User: The target is an MmpS family membrane protein from Cytophagia.

Target sequence: MKALAITLITVLTFFTACSSDDDNQVQSKSRTLRYELTGNFSGSNSIAAYTTASGGTVTEQITSLPWNKEITFDSSVAGANLVVSGAGGSLGQQVTMVIKRGGNTLGTPITATVDMSGTFTISSPVIIF

Starting nanobody: QVQLVESGGGSVQAGGSLRLSCAASGYTWNIAHIAWFRQAPGKGDERVAVILFLFGMTNYADSVKGRFTISQDNAKNTVYLQMNSLKPEDTALYYCASRERMTKPYYETNWGQGTQVTVSS

Backbone model:
Amino acid sequence: MKALAITLITVLTFFTACSSDDDNQVQSKSRTLRYELTGNFSGSNSIAAYTTASGGTVTEQITSLPWNKEITFDSSVAGANLVVSGAGGSLGQQVTMVIKRGGNTLGTPITATVDMSGTFTISSPVIIF
Amino acid sequence: QVQLVESGGGSVQAGGSLRLSCAASGYTWNIAHIAWFRQAPGKGDERVAVILFLFGMTNYADSVKGRFTISQDNAKNTVYLQMNSLKPEDTALYYCASRERMTKPYYETNWGQGTQVTVSS
Repeated sequence: MKALAITLITVLTFFTACSSDDDNQVQSKSRTLRYELTGNFSGSNSIAAYTTASGGTVTEQITSLPWNKEITFDSSVAGANLVVSGAGGSLGQQVTMVIKRGGNTLGTPITATVDMSGTFTISSPVIIF
Repeated sequence: QVQLVESGGGSVQAGGSLRLSCAASGYTWNIAHIAWFRQAPGKGDERVAVILFLFGMTNYADSVKGRFTISQDNAKNTVYLQMNSLKPEDTALYYCASRERMTKPYYETNWGQGTQVTVSS
């Protein structure tokens, strides 16, 4: 039986944003990512799938927002991403993902909107180390 | 694009069972979820059940919990709605919808045409 699976590997869609001339060290060599998920999603049935520090994949149930996860990746890990899906919400609710690398915001916030089915799916780009 | 075709509707007496199918074709690898909706005479659309393909997560409307089960057969690109202990209040046009994942910041919804379910007392 083959499942319709969400692939955790995407073609590079990550926009490398250059912030203003001050203090921008953000996309340097840090191997620490922090995912911050916020919003008004009211469902109780969300799951995150993400790359572990050792390069595997795990799933984790999300029971409420905000939800945060910080991971420092082993040197053998070439890239990482996060996908979250949730159910049981209401049309028009929003979920926002902020990604930080070495404590600094990476790119711009990503937003997903809950549809008529009461669901959302939100994905990070693949972050390359 | 994804196309959705429902089947399995029909007439049944209260207490009976039916199994609906939602067959997906086209770019099915992009589907994030499939949901069943129903539209009863004189009422708006009701979300009945959803299955999220990432983890097989399911969610049900309170009115059908314990009686309906949504499931998937990924080899056939088909989602089923098993409806047990049917009540006259379950009479409706049942249709499925899908949403694609991971392509753009806005979402896309594809809809089937529906299959009629009639439950007589």

All structures and binding outcomes here are computed, not measured.

What comes of changing the binder's leucine 52 to isoleucine, leucine 54 to arginine and arginine 99 to glycine?

Reply: This variant is predicted to boost binding and becomes the template. In CDR2, Ile52 keeps target Ser85, Gly86 and Thr119 but lets go of Ala87, while Arg54 still meets target Val83. In CDR3, Gly99 gives up a salt bridge to target Asp115. These contacts don't explain the gain.

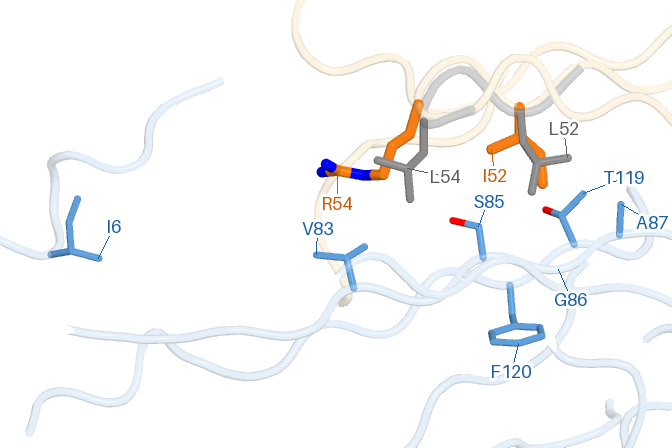
Leucine 52 to isoleucine and leucine 54 to arginine, with old side chains gray, new ones orange, and target residues, including Val83, Ser85 and Thr119, blue. Each close-up shows one of several predicted models, with close polar atoms joined by dashes; the description keeps to bonds found in a majority of the models.

User: What about phenylalanine 55 to aspartate?

Reply: That is predicted to diminish binding sharply. Phe55 lies against target Ile47, Ala49 and Ser85, and the variant has no reliable pose. A small, charged side chain probably suits this largely nonpolar strand surface poorly.

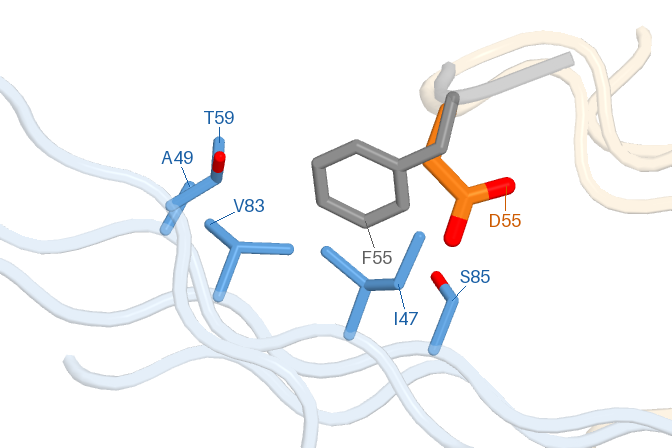
Phenylalanine 55 to aspartate, overlaid on the template's pose beside target Ile47, Ala49 and Ser85.

User: And asparagine 59 to arginine?

Reply: Predicted binding diminishes greatly. Asn59 rests on target Ala87, whereas the variant cannot be placed with confidence. Arginine may be too long to sit beside that target loop.

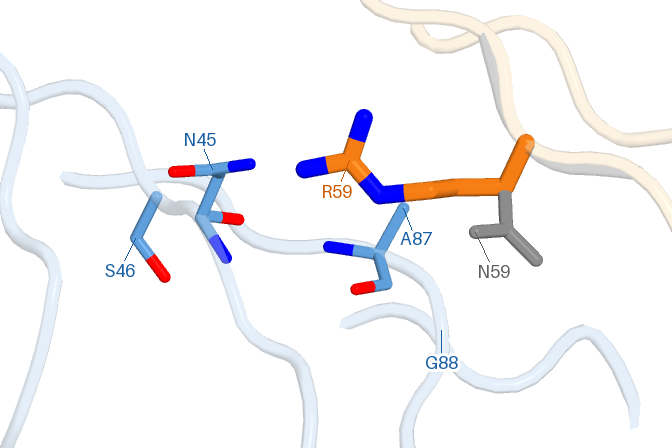
Asparagine 59 to arginine, overlaid on the template's pose near target Ala87 and Gly88.

User: How does proline 105 to asparagine fare?

Reply: It is predicted to boost binding and joins the template. Both residues only graze target Thr113, so the contacts offer no explanation. Removing proline's backbone constraint may let CDR3 settle more comfortably.

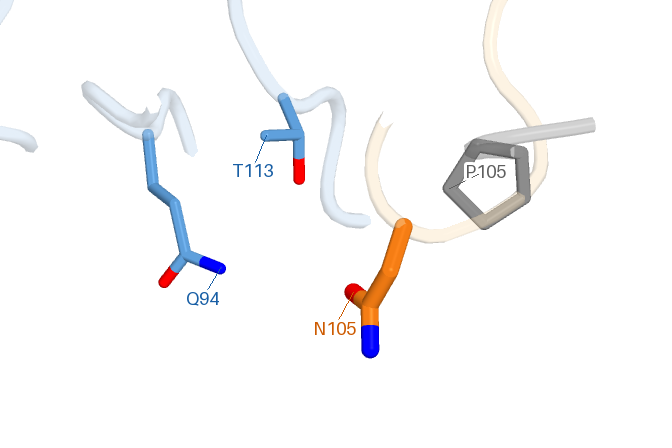
Proline 105 to asparagine, near target Gln94 and Thr113.

User: What about histidine 33 to alanine, methionine 57 to leucine, methionine 102 to valine and tyrosine 106 to glycine?

Reply: Together they are predicted to diminish binding severely. His33 in CDR1 hydrogen-bonds to target Asp115 and Ser117; alanine cannot, and the binder shifts. Leu57 adds contacts with target Asn45 and Ala87, while positions 102 and 106 make no lasting contact either way. The unreplaced hydrogen bonds may matter, but no change is isolated.

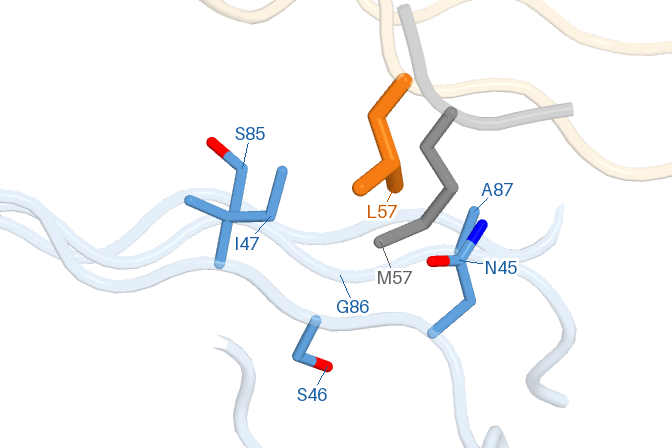
Methionine 57 to leucine, among target Asn45, Ile47, Gly86 and Ala87.

User: And histidine 33 to tyrosine, phenylalanine 55 to leucine and arginine 101 to tryptophan?

Reply: Binding is expected to diminish steeply. The changes replace His33's hydrogen-bonding ring, Phe55's aromatic packing and Arg101's light touch on target Thr121 and Ser123. No dependable pose emerges to show which matters most.

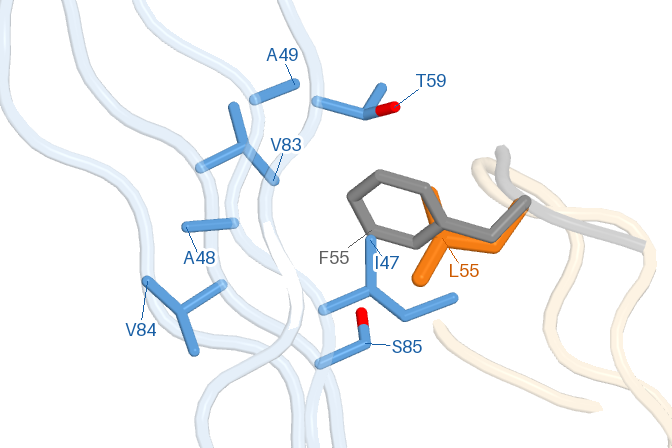
Phenylalanine 55 to leucine, overlaid on the template's pose by target Ile47, Ala49 and Ser85.

User: What do phenylalanine 55 to methionine, asparagine 59 to arginine and threonine 103 to leucine do?

Reply: They greatly diminish predicted binding, leaving the pose uncertain. Thr103 has no stable contact to lose, but Phe55 and Asn59 both touch the target. Arg59, already unfavorable alone, could be enough to explain this.

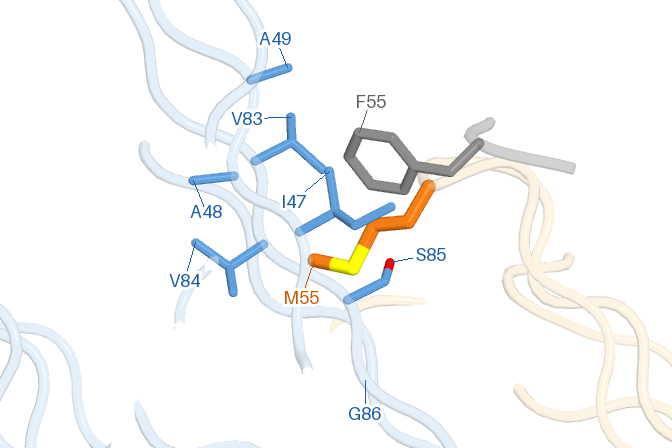
Phenylalanine 55 to methionine, overlaid on the template's pose near target Ile47, Ala49 and Ser85.

User: How about arginine 54 to valine, glycine 99 to arginine and arginine 101 to lysine?

Reply: This set is predicted to diminish binding. Arg99 restores the salt bridge to target Asp115, but Val54 only brushes target Val83, and Lys101 loses the faint contact with target Thr121 and Ser123. The bridge apparently doesn't outweigh the costs.

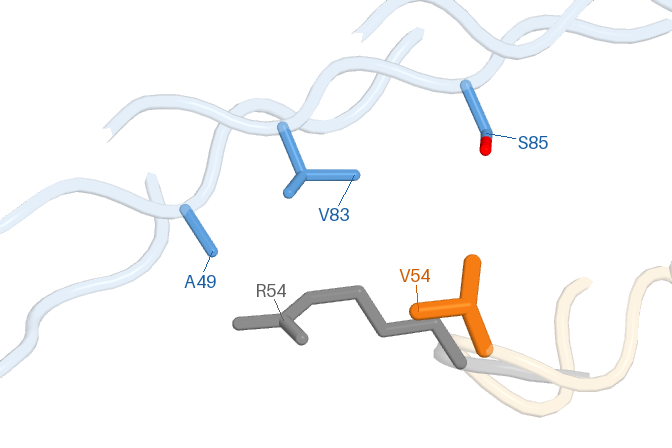
Arginine 54 to valine, beside target Val83 and Ser85.

User: And histidine 33 to alanine, methionine 102 to threonine and threonine 103 to glycine?

Reply: Strongly diminished binding is predicted, with no trustworthy pose. Of the replaced residues, only His33 steadily touches the target, so losing its hydrogen bonds without compensation is a plausible cause, though altered CDR3 flexibility could contribute.

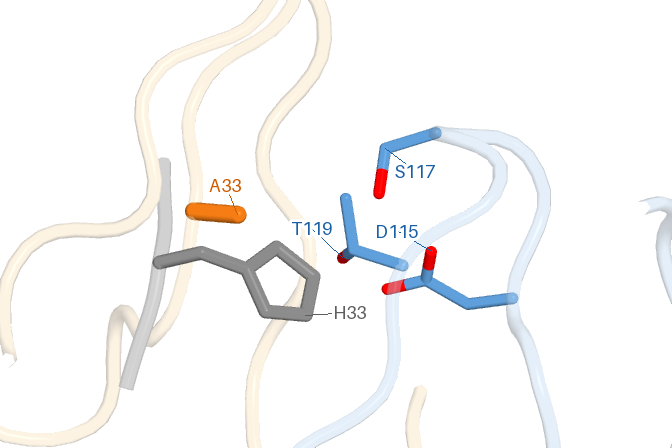
Histidine 33 to alanine, facing target Asp115, Ser117 and Thr119.

User: What happens with phenylalanine 55 to tyrosine?

Reply: It is predicted to diminish binding sharply. The ring keeps target Ala49 but trades Ile47 and Ser85 for Thr59, and binder Val50 loses target Ser117. The added hydroxyl seems to unseat the ring.

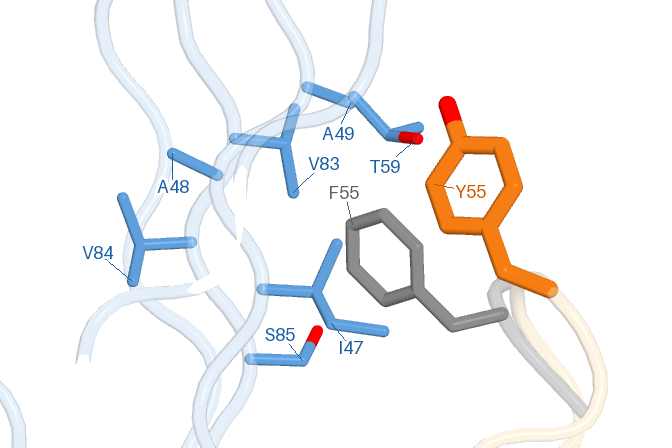
Phenylalanine 55 to tyrosine, among target Ile47, Ala49, Thr59 and Ser85.

User: What about asparagine 30 to serine, histidine 33 to alanine, glycine 99 to lysine and lysine 104 to leucine?

Reply: The combination is predicted to boost binding and becomes the template. Where Gly99 hardly reaches target Asp115, Lys99 forms a salt bridge with it and hydrogen-bonds to the side chain and backbone of target Thr119. That may compensate for losing His33, as neither Ala33 nor Ser30 holds a contact.

The pose shifts, and more of CDR3 engages. Leu104, unlike the lysine it replaces, rests on target Ser123 and Pro125. Binder Asn105 now meets target Ile110 and Ser123, and binder Tyr107 meets target Thr121.

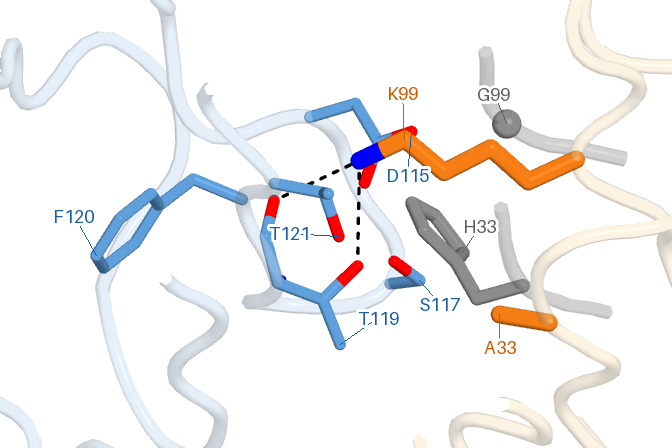
Glycine 99 to lysine and histidine 33 to alanine, by target Asp115, Ser117 and Thr119.

User: And lysine 99 to glutamine?

Reply: Modelled binding diminishes greatly. Glutamine hydrogen-bonds to target Asp115 but loses the salt bridge and the bonds to target Thr119. This suggests that lysine's charged tip, linking both residues, matters.

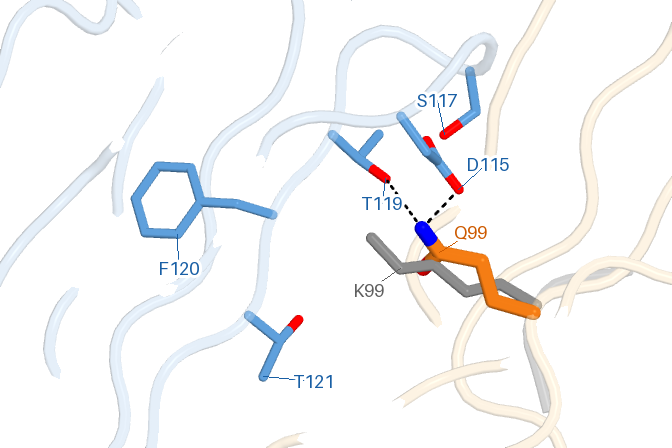
Lysine 99 to glutamine, near target Asp115 and Thr119.

User: How do alanine 32 to valine, methionine 57 to leucine and tyrosine 107 to phenylalanine fare?

Reply: They are predicted to boost binding, and all enter the template. Position 32 still has no steady contact. Leu57 keeps target Ile47, Gly86 and Ala87 while losing Ser46 and Ser85, and Phe107 stays on target Thr121. The contacts leave the gain unexplained.

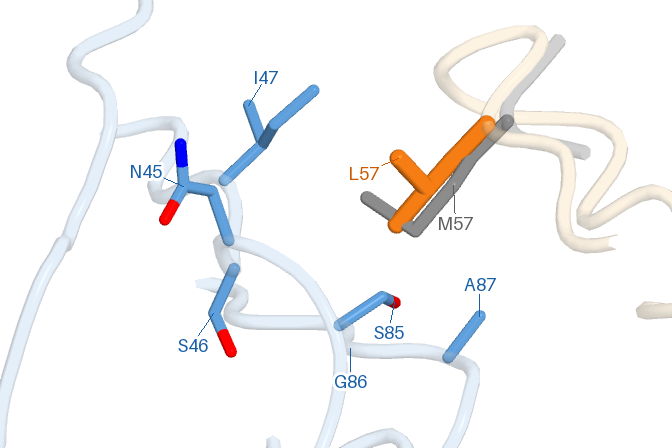
Methionine 57 to leucine, beside target Ile47, Gly86 and Ala87.

User: What about alanine 35 to methionine, valine 50 to leucine and leucine 57 to arginine?

Reply: Binding is predicted to diminish severely, and no convincing pose remains. In the template, Ala35 sits on target Ser117, Val50 on target Thr119, and Leu57 on target Ile47, Gly86 and Ala87. Larger side chains may crowd these sites, and arginine brings charge to a mostly nonpolar patch.

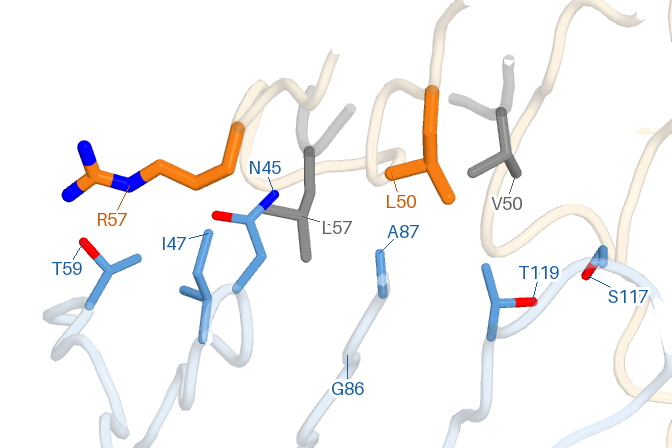
Leucine 57 to arginine and valine 50 to leucine, near target Ile47, Ala87 and Thr119.

User: And phenylalanine 55 to tyrosine, asparagine 59 to lysine and arginine 101 to proline?

Reply: These are expected to diminish binding greatly, with the pose unresolved. Tyr55 is already unfavorable alone. Lysine may also disturb Asn59's fit against target Ala87 and Gly88, and proline may distort CDR3 where Arg101 skims target Thr121 and Ser123.

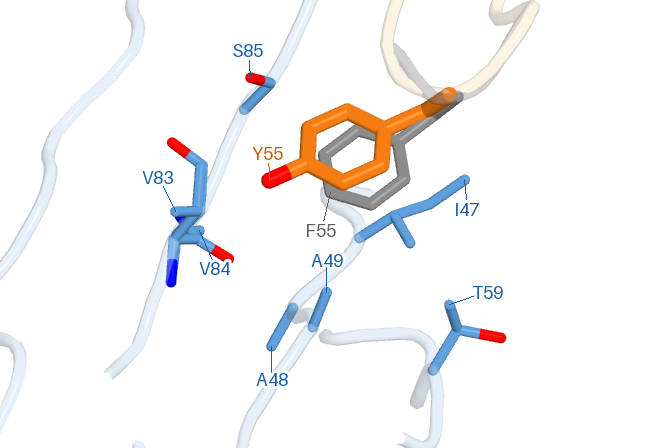
Phenylalanine 55 to tyrosine, overlaid on the template's pose by target Ile47, Ala49 and Thr59.

User: What does alanine 35 to tyrosine do?

Reply: It sharply diminishes predicted binding. The contact with target Ser117 gives way to glancing ones with Ser85, Gly86, Phe120 and Thr121. Binder Arg47 loses its hydrogen bonds to the backbone of target Met116 and Ser117, and binder Arg54 leaves target Val83. The bulky ring probably forces this shift in pose.

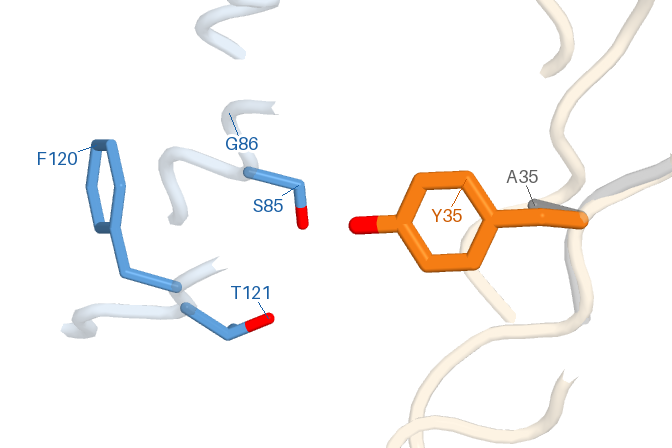
Alanine 35 to tyrosine, with the template overlaid on the new pose near target Ser85, Gly86, Phe120 and Thr121.

User: How about leucine 57 to methionine, leucine 104 to glycine, asparagine 105 to glycine and phenylalanine 107 to leucine?

Reply: The prediction is greatly diminished binding, without a reliable pose. In the template, the three CDR3 residues cover target Ile110, Thr121 and Ser123, with Asn105 hydrogen-bonding to the Ser123 backbone. Since earlier templates tolerate Met57, trimming and loosening CDR3 is the likelier cause.

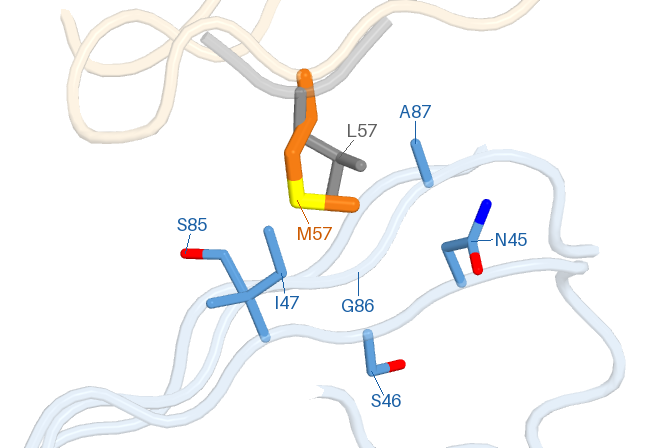
Leucine 57 to methionine, near target Ile47, Gly86 and Ala87.

User: Which design is best overall?

Reply: The template that gains Val32, Leu57 and Phe107 is predicted to bind far better than the start. It also carries Ser30, Ala33, Ile52, Arg54, Lys99, Leu104 and Asn105.

Its sequence: QVQLVESGGGSVQAGGSLRLSCAASGYTWSIVAIAWFRQAPGKGDERVAVIIFRFGLTNYADSVKGRFTISQDNAKNTVYLQMNSLKPEDTALYYCASKERMTLNYFETNWGQGTQVTVSS

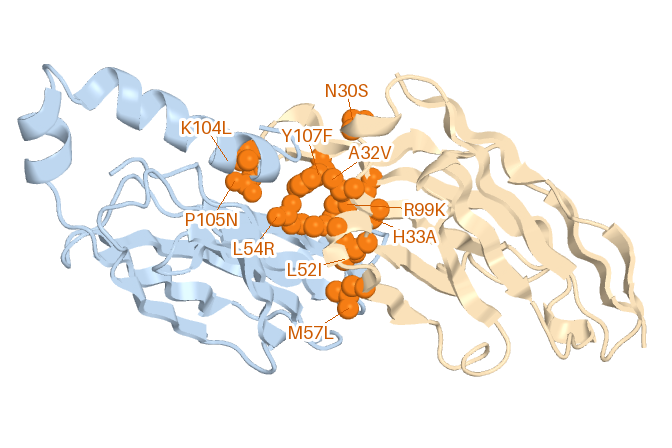
The final complex, with the target pale blue, the binder pale orange and side chains that differ from the start as orange spheres.

User: What does this target want from a binder?

Reply: The predictions favor nonpolar CDR2 side chains against the target's strands. Phenylalanine at 55 covers target Ile47, Ala49, Thr59 and Ser85, supported by binder Val50, Ile52 and Leu57, while a compact Asn59 meets target Ala87 and Gly88.

Around the target's Asp115 to Thr119 turn, they favor lysine at 99 for its salt bridge and hydrogen bonds, and a small alanine at 35. From the framework, Arg47 bonds to the target backbone, and Phe37 and Trp111 rest on target Met116, though these three are never varied. In CDR3, aliphatic Leu104, polar Asn105 and aromatic Phe107 extend the interface over target Ile110, Thr121 and Ser123.

The predictions disfavor aspartate or tyrosine at 55, arginine at 59, tyrosine at 35 and glutamine in place of Lys99. Less certainly, since the changes come in groups, they argue against stripping the CDR3 contacts or removing His33 with nothing to take over its bonding to target Asp115.